Student: How does a binder grip a patch of helix and loop crowded with arginines and acidic residues, with only a few hydrophobic side chains among them?

Tutor: That is the problem posed by this archaeal SRP54 helical bundle domain-containing protein. All structures and binding effects here are computed predictions, not experimental measurements.

Student: The target is: MALEGLSRGIFRSLGFLRSKRRLDEDELKEMTKSLRRALQEADFNVRQTKEIVERLEDRMREEEPRPGLDLQTHAMNILYMELV

The starting nanobody is: QVQLVESGGGLVQAGGSLRLACIASGRTSSIPRMAWFRQAPGKEREFVAAIGLTIGKTYYGESVKGRFTISRDNAKNTVYLQMNRLKPEDTAVYFCAATKRVGIRVSDENEYNFWGQGTQVTVSS

Computed backbone of the complex, before any changes:
Amino acid sequence: MALEGLSRGIFRSLGFLRSKRRLDEDELKEMTKSLRRALQEADFNVRQTKEIVERLEDRMREEEPRPGLDLQTHAMNILYMELV
Amino acid sequence: QVQLVESGGGLVQAGGSLRLACIASGRTSSIPRMAWFRQAPGKEREFVAAIGLTIGKTYYGESVKGRFTISRDNAKNTVYLQMNRLKPEDTAVYFCAATKRVGIRVSDENEYNFWGQGTQVTVSS
Repeated sequence: MALEGLSRGIFRSLGFLRSKRRLDEDELKEMTKSLRRALQEADFNVRQTKEIVERLEDRMREEEPRPGLDLQTHAMNILYMELV
Repeated sequence: QVQLVESGGGLVQAGGSLRLACIASGRTSSIPRMAWFRQAPGKEREFVAAIGLTIGKTYYGESVKGRFTISRDNAKNTVYLQMNRLKPEDTAVYFCAATKRVGIRVSDENEYNFWGQGTQVTVSS
């Protein structure tokens, strides 16, 4: 399966980030709830899902977005790197 | 809810070194990042360095890159700033800062919610 199709579904599930400039911890957890659900629907097992979500959370906490990049796209860029 | 206390400032000759420490206390769980800023008299506050408290990713201001090293000891809730090859231009009050915000520009002082009182660093010619 091409990552582009999977990425599109996951990108859509993170749509609430489109209006955000920054996140607090509660919002980060809401992001990862949406992501966990999308990964499970894409047949990632519990272990794979946990690893992906935890790495995304940590990188979201510490990596600044590139200038001009919205948070939805920033999260997807990080996630793409974790899936490849 | 988070208190930050800086230490290690002082007077040093140009070319010398100092090590600053910032001890965090209070509700420190889930702090993703701490940083150092500095302010010289008559100047705006300037970003110096930041470190993430989970992975440890670091960022440096251009004027200090290669001379300063930020590090952490999570067990002690402490962040350090090792300052080498100090110049008179490094003279400033150095502030420790922390934020619970995610997805921020690390050099934007307005994103940091918690600040220490500052410690004076003076570099003589």

Numbering each chain sequentially, where do they meet?

Tutor: The binder's CDR2 backbone hydrogen-bonds to target E62, CDR1 lies against target R61 and E62, and CDR3 reaches target R22, L23 and E64.

Student: What does R101M in CDR3 do?

Tutor: It scores above the start and becomes the current lead. Arginine sat against the like-charged target R22. Methionine packs on R22, L23 and D24, probably adding contact while removing repulsion.

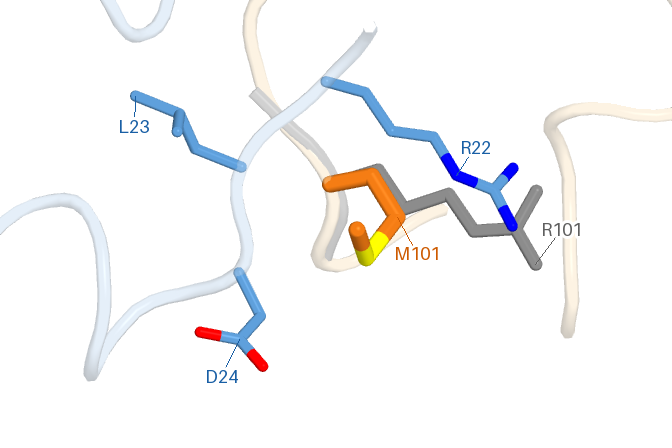
R101M beside target R22, L23 and D24, with the old side chain gray, the new orange and target residues blue. Only one of the repeated predictions is pictured each time, with dashes for its possible hydrogen bonds; the text follows the consensus of the predictions, so the two can differ.

Student: And M101G?

Tutor: That scores below the current lead. Glycine only grazes target L23, so removing the charge seems insufficient without a side chain to pack.

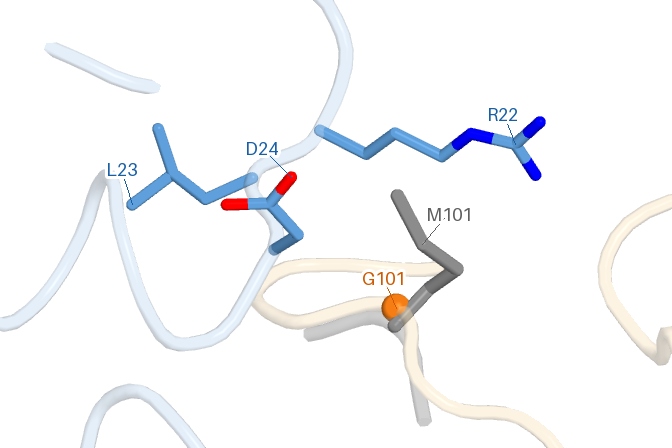
M101G beside target R22, L23 and D24.

Student: What about I55E+K100L+G103A?

Tutor: It scores far below, and no reliable bound structure emerges. Binder I55 lay against target D58, R59 and E62, so glutamate might repel the two acids, but any of the edits could be responsible.

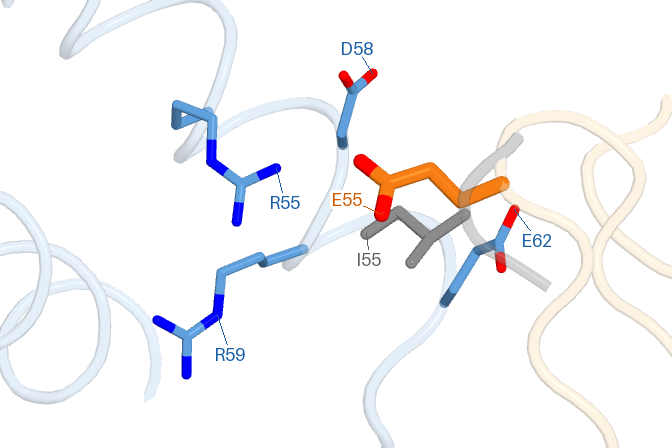
I55E near target D58, R59 and E62.

Student: And P32N+L53F+V102E?

Tutor: This also scores far below, with its placement uncertain. Binder V102 touched target L23 and R61. A charge beside that leucine could be costly, though the edits cannot be separated.

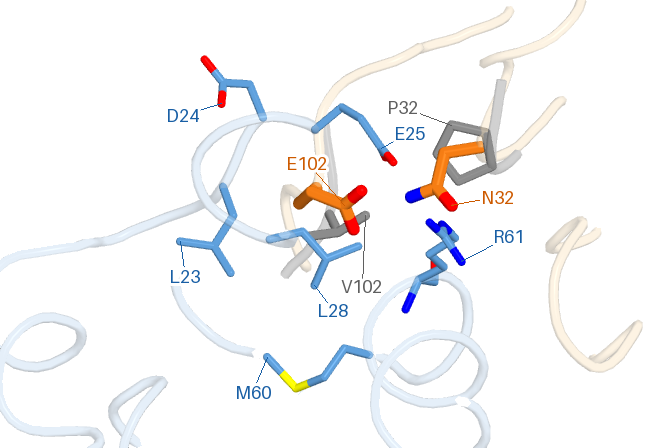
V102E and P32N, laid onto the earlier design's pose, near target L23, L28 and R61.

Student: How does R33I in CDR1 fare?

Tutor: It scores above the current lead and replaces it. Arginine hydrogen-bonded to the backbone of target R61 and E62. Isoleucine keeps only the packing on E62, while binder V102 gains contact with target L28. Perhaps those bonds did not repay the cost of stripping water from arginine.

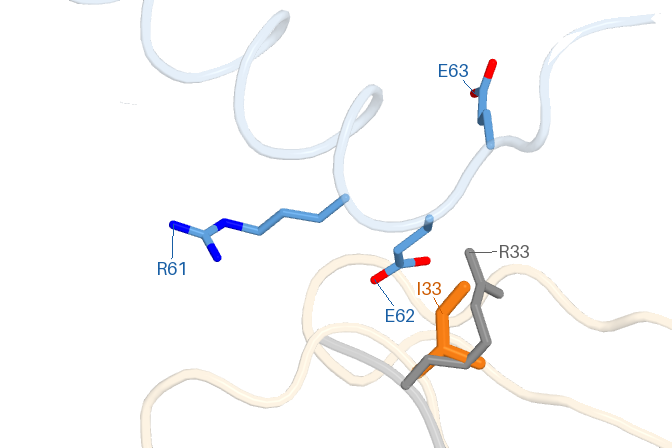
R33I beside target R61 and E62.

Student: And next door, P32M?

Tutor: It scores about level, so the current lead stays. Methionine adds target E25 to proline's contact with R61, but binder V102 loses target L28 and R61, possibly cancelling the gain.

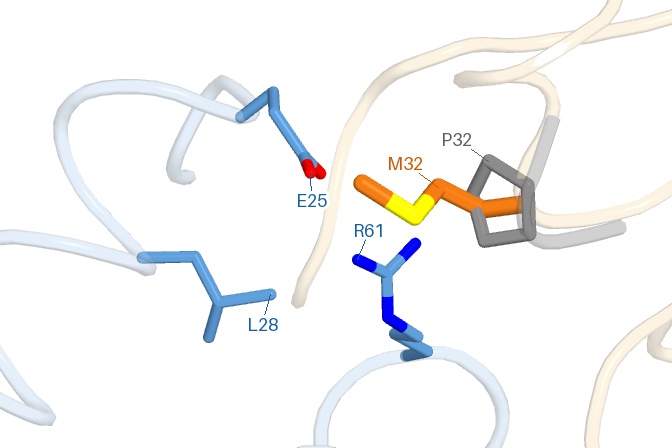
P32M near target E25, L28 and R61.

Student: What happens with I55R+V102Y+R105V?

Tutor: The variant scores far below the current lead. Binder position 55 loses target R59, and tyrosine trades packing on target L23 and M60 for contact with E25. Valine gives up R105's salt bridge to target E64 and its bond to P65's backbone. Any of these may matter.

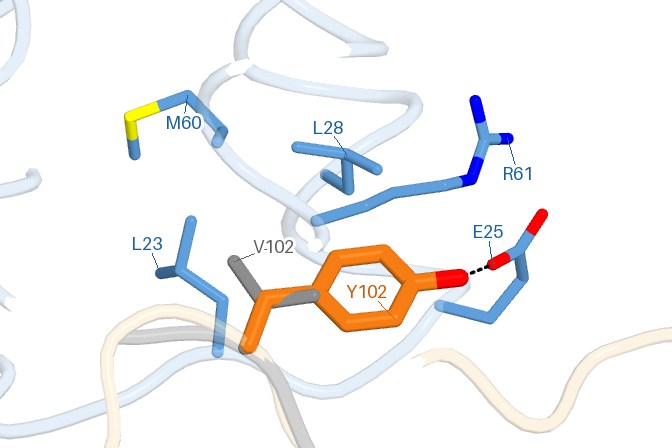
V102Y among target L23, E25, L28, M60 and R61.

Student: And I55L in CDR2?

Tutor: It ties, roughly, and is not kept. Leucine preserves the contacts with target D58, R59 and E62, suggesting either aliphatic shape suits their carbon stems.

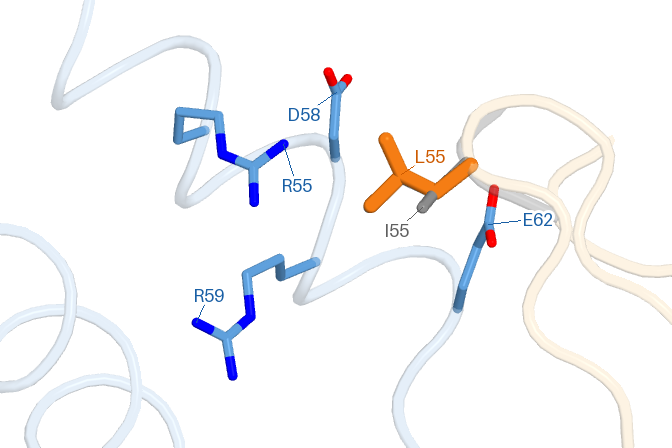
I55L against target D58, R59 and E62.

Student: What about M101Y?

Tutor: The result is much the same, and methionine stays. Tyrosine packs on target R22 and D24, though not L23. With arginine and glycine both faring worse, this position apparently prefers uncharged bulk.

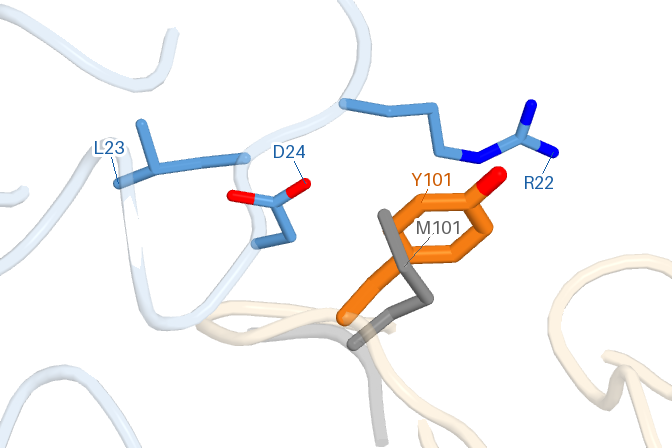
M101Y beside target R22, L23 and D24.

Student: And K57S+I104V+R105E?

Tutor: It scores below the current lead. Serine adds a hydrogen bond to target E62, and valine still touches target R22. Glutamate replaces the salt bridge to target E64 with a like charge, a plausible but unisolated cause.

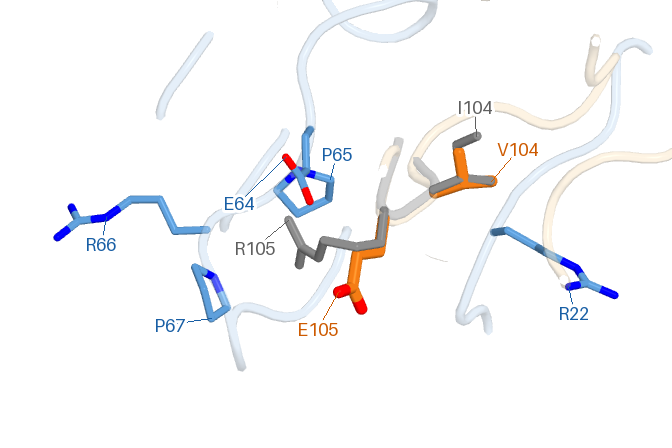
R105E and I104V near target R22, E64 and P65.

Student: What does Y59V do?

Tutor: Alone, it scores far below. The binder's tyrosine hydrogen-bonded to the backbone of target E62 and E64 and packed on E64. Valine makes no lasting contact, and binder R105 and V106 lose contacts too, so the tyrosine probably anchors this region.

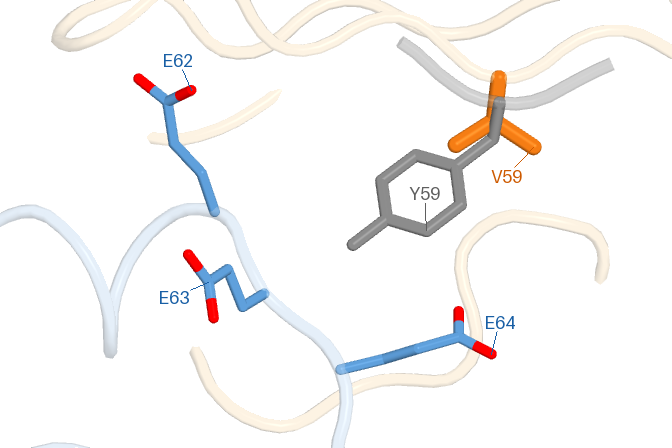
Y59V near target E62, E63 and E64.

Student: And S30T in CDR1?

Tutor: It makes little difference and is dropped. Serine only brushed target E25 and R61, and threonine has no consistent contact.

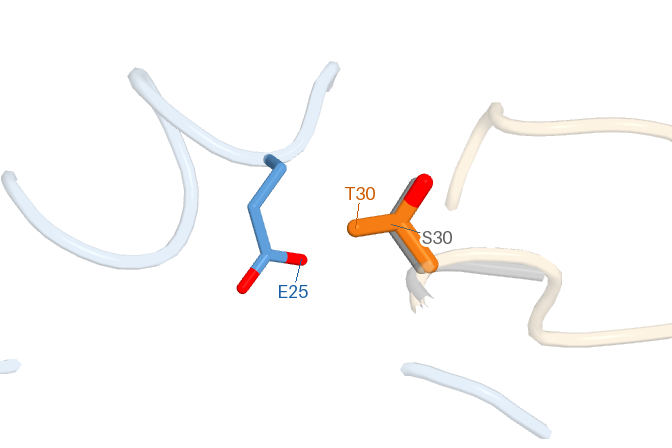
S30T near target E25.

Student: How about L53I+I55R+R105P?

Tutor: That combination scores far below the current lead. Binder position 53 keeps its backbone bond to target E62, but the new arginine sits near positive target R59, and proline forfeits the E64 salt bridge. Repulsion and lost pairing may both contribute.

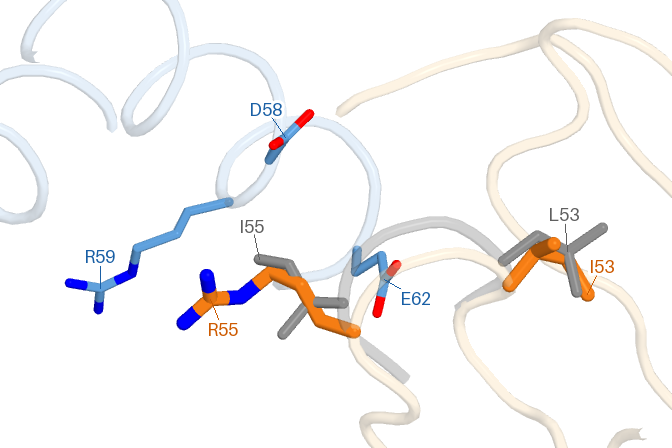
I55R and L53I near target D58, R59 and E62.

Student: And V102Y+G103Y+V106K, all in CDR3?

Tutor: Far below is where it scores, despite new contacts. Y102 hydrogen-bonds to target E25 and R61, Y103 reaches target P65, L71 and H74, and K106 bonds to target E62's backbone. However, binder P32, I33 and L53 lose contacts, so the added bulk may displace the other loops.

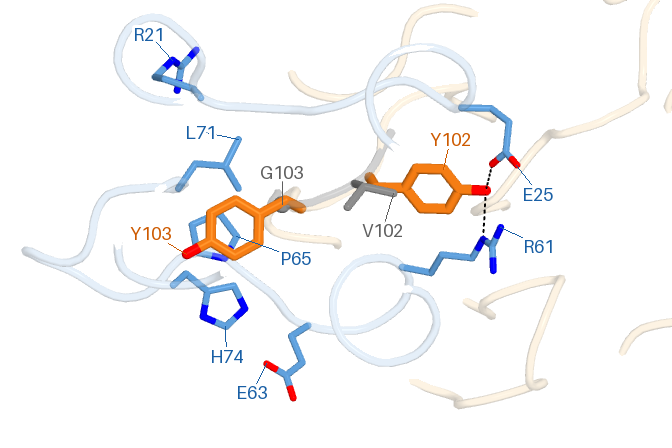
V102Y and G103Y near target E25, R61, P65, L71 and H74.

Student: What about K100R?

Tutor: It scores about even and is not kept. Both side chains merely skim target L23, D24 and E25.

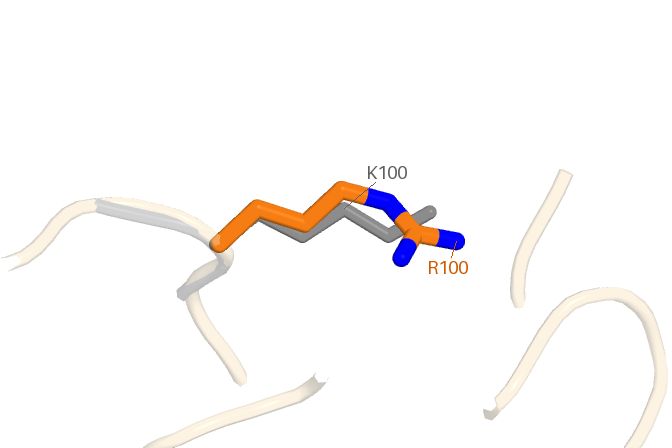
K100R, with no target residue close enough to draw.

Student: And P32M+K57I+N113D?

Tutor: This scores above the current lead and takes over. Methionine again reaches target E25. Isoleucine keeps lysine's contacts and adds packing on target E62, while aspartate comes just within reach of target R22. Since P32M alone changed little, the gain probably involves the other edits, singly or in combination.

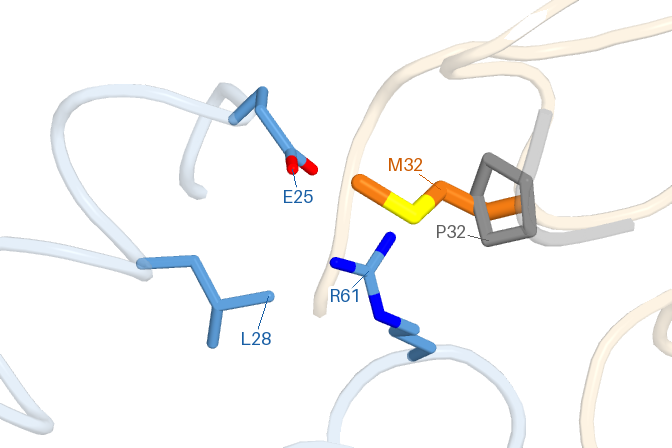
P32M beside target E25, L28 and R61.

Student: What does V106Y do?

Tutor: It scores below the current lead. Tyrosine keeps valine's contacts with target E64 and adds packing and a hydrogen bond at E62. Binder S30 and V102 lose target E25 and L28, respectively, but the contacts do not clearly explain the drop.

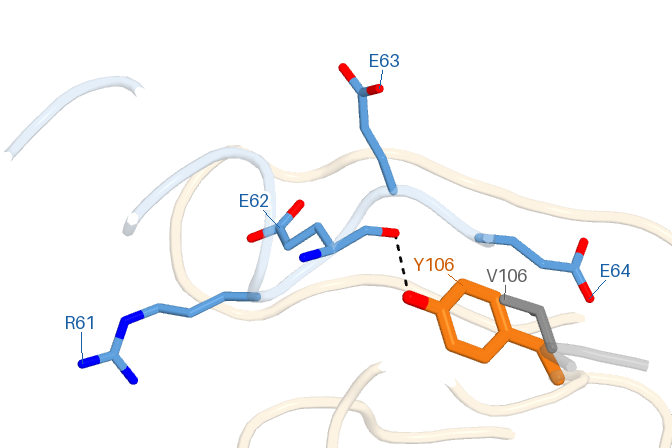
V106Y beside target E62 and E64.

Student: And S107A?

Tutor: It comes out about level and is not adopted. Serine scarcely met target E64, and alanine makes no regular contact.

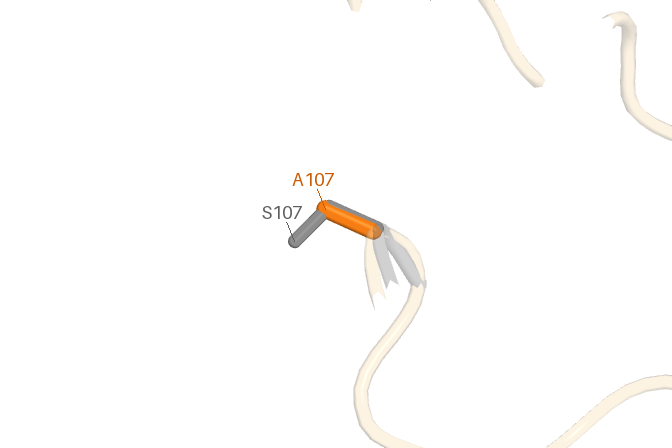
S107A, with no target residue close enough to draw.

Student: Which design is best overall?

Tutor: The one carrying P32M+R33I+K57I+R101M+N113D, which scores far above the start and has a confidently predicted interface: QVQLVESGGGLVQAGGSLRLACIASGRTSSIMIMAWFRQAPGKEREFVAAIGLTIGITYYGESVKGRFTISRDNAKNTVYLQMNRLKPEDTAVYFCAATKMVGIRVSDENEYDFWGQGTQVTVSS

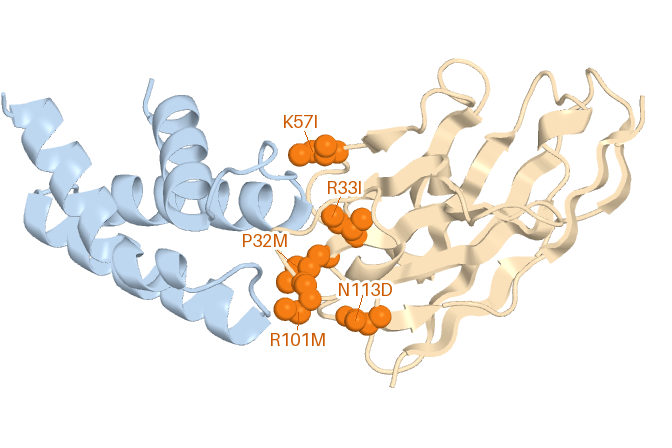
The final complex, with the target pale blue, the binder pale orange and side chains changed from the start as orange spheres.

Student: What does this target want from a binder?

Tutor: The predictions favor a CDR2 backbone, positions 53 to 57, that hydrogen-bonds to target E62, with binder Y59 bonding to the target's backbone nearby. They favor uncharged packing around these bonds: isoleucine at 33, isoleucine or leucine at 55, and methionine or tyrosine at 101 against target R22. Isoleucine at 57 also fits, though it was never tried alone.

In CDR3, they favor keeping valine at 102 against target L23, L28 and M60, valine at 106 and arginine at 105 beside target E64, although 102 and 105 changed only alongside other edits. They disfavor valine at 59, glycine at 101, tyrosine at 106 and, less certainly, charges at 55 or extra bulk at 102 and 103. Above all, match the charge opposite, or present a neutral side chain: like charges facing target R22, R59 or E64 accompany poorer predictions.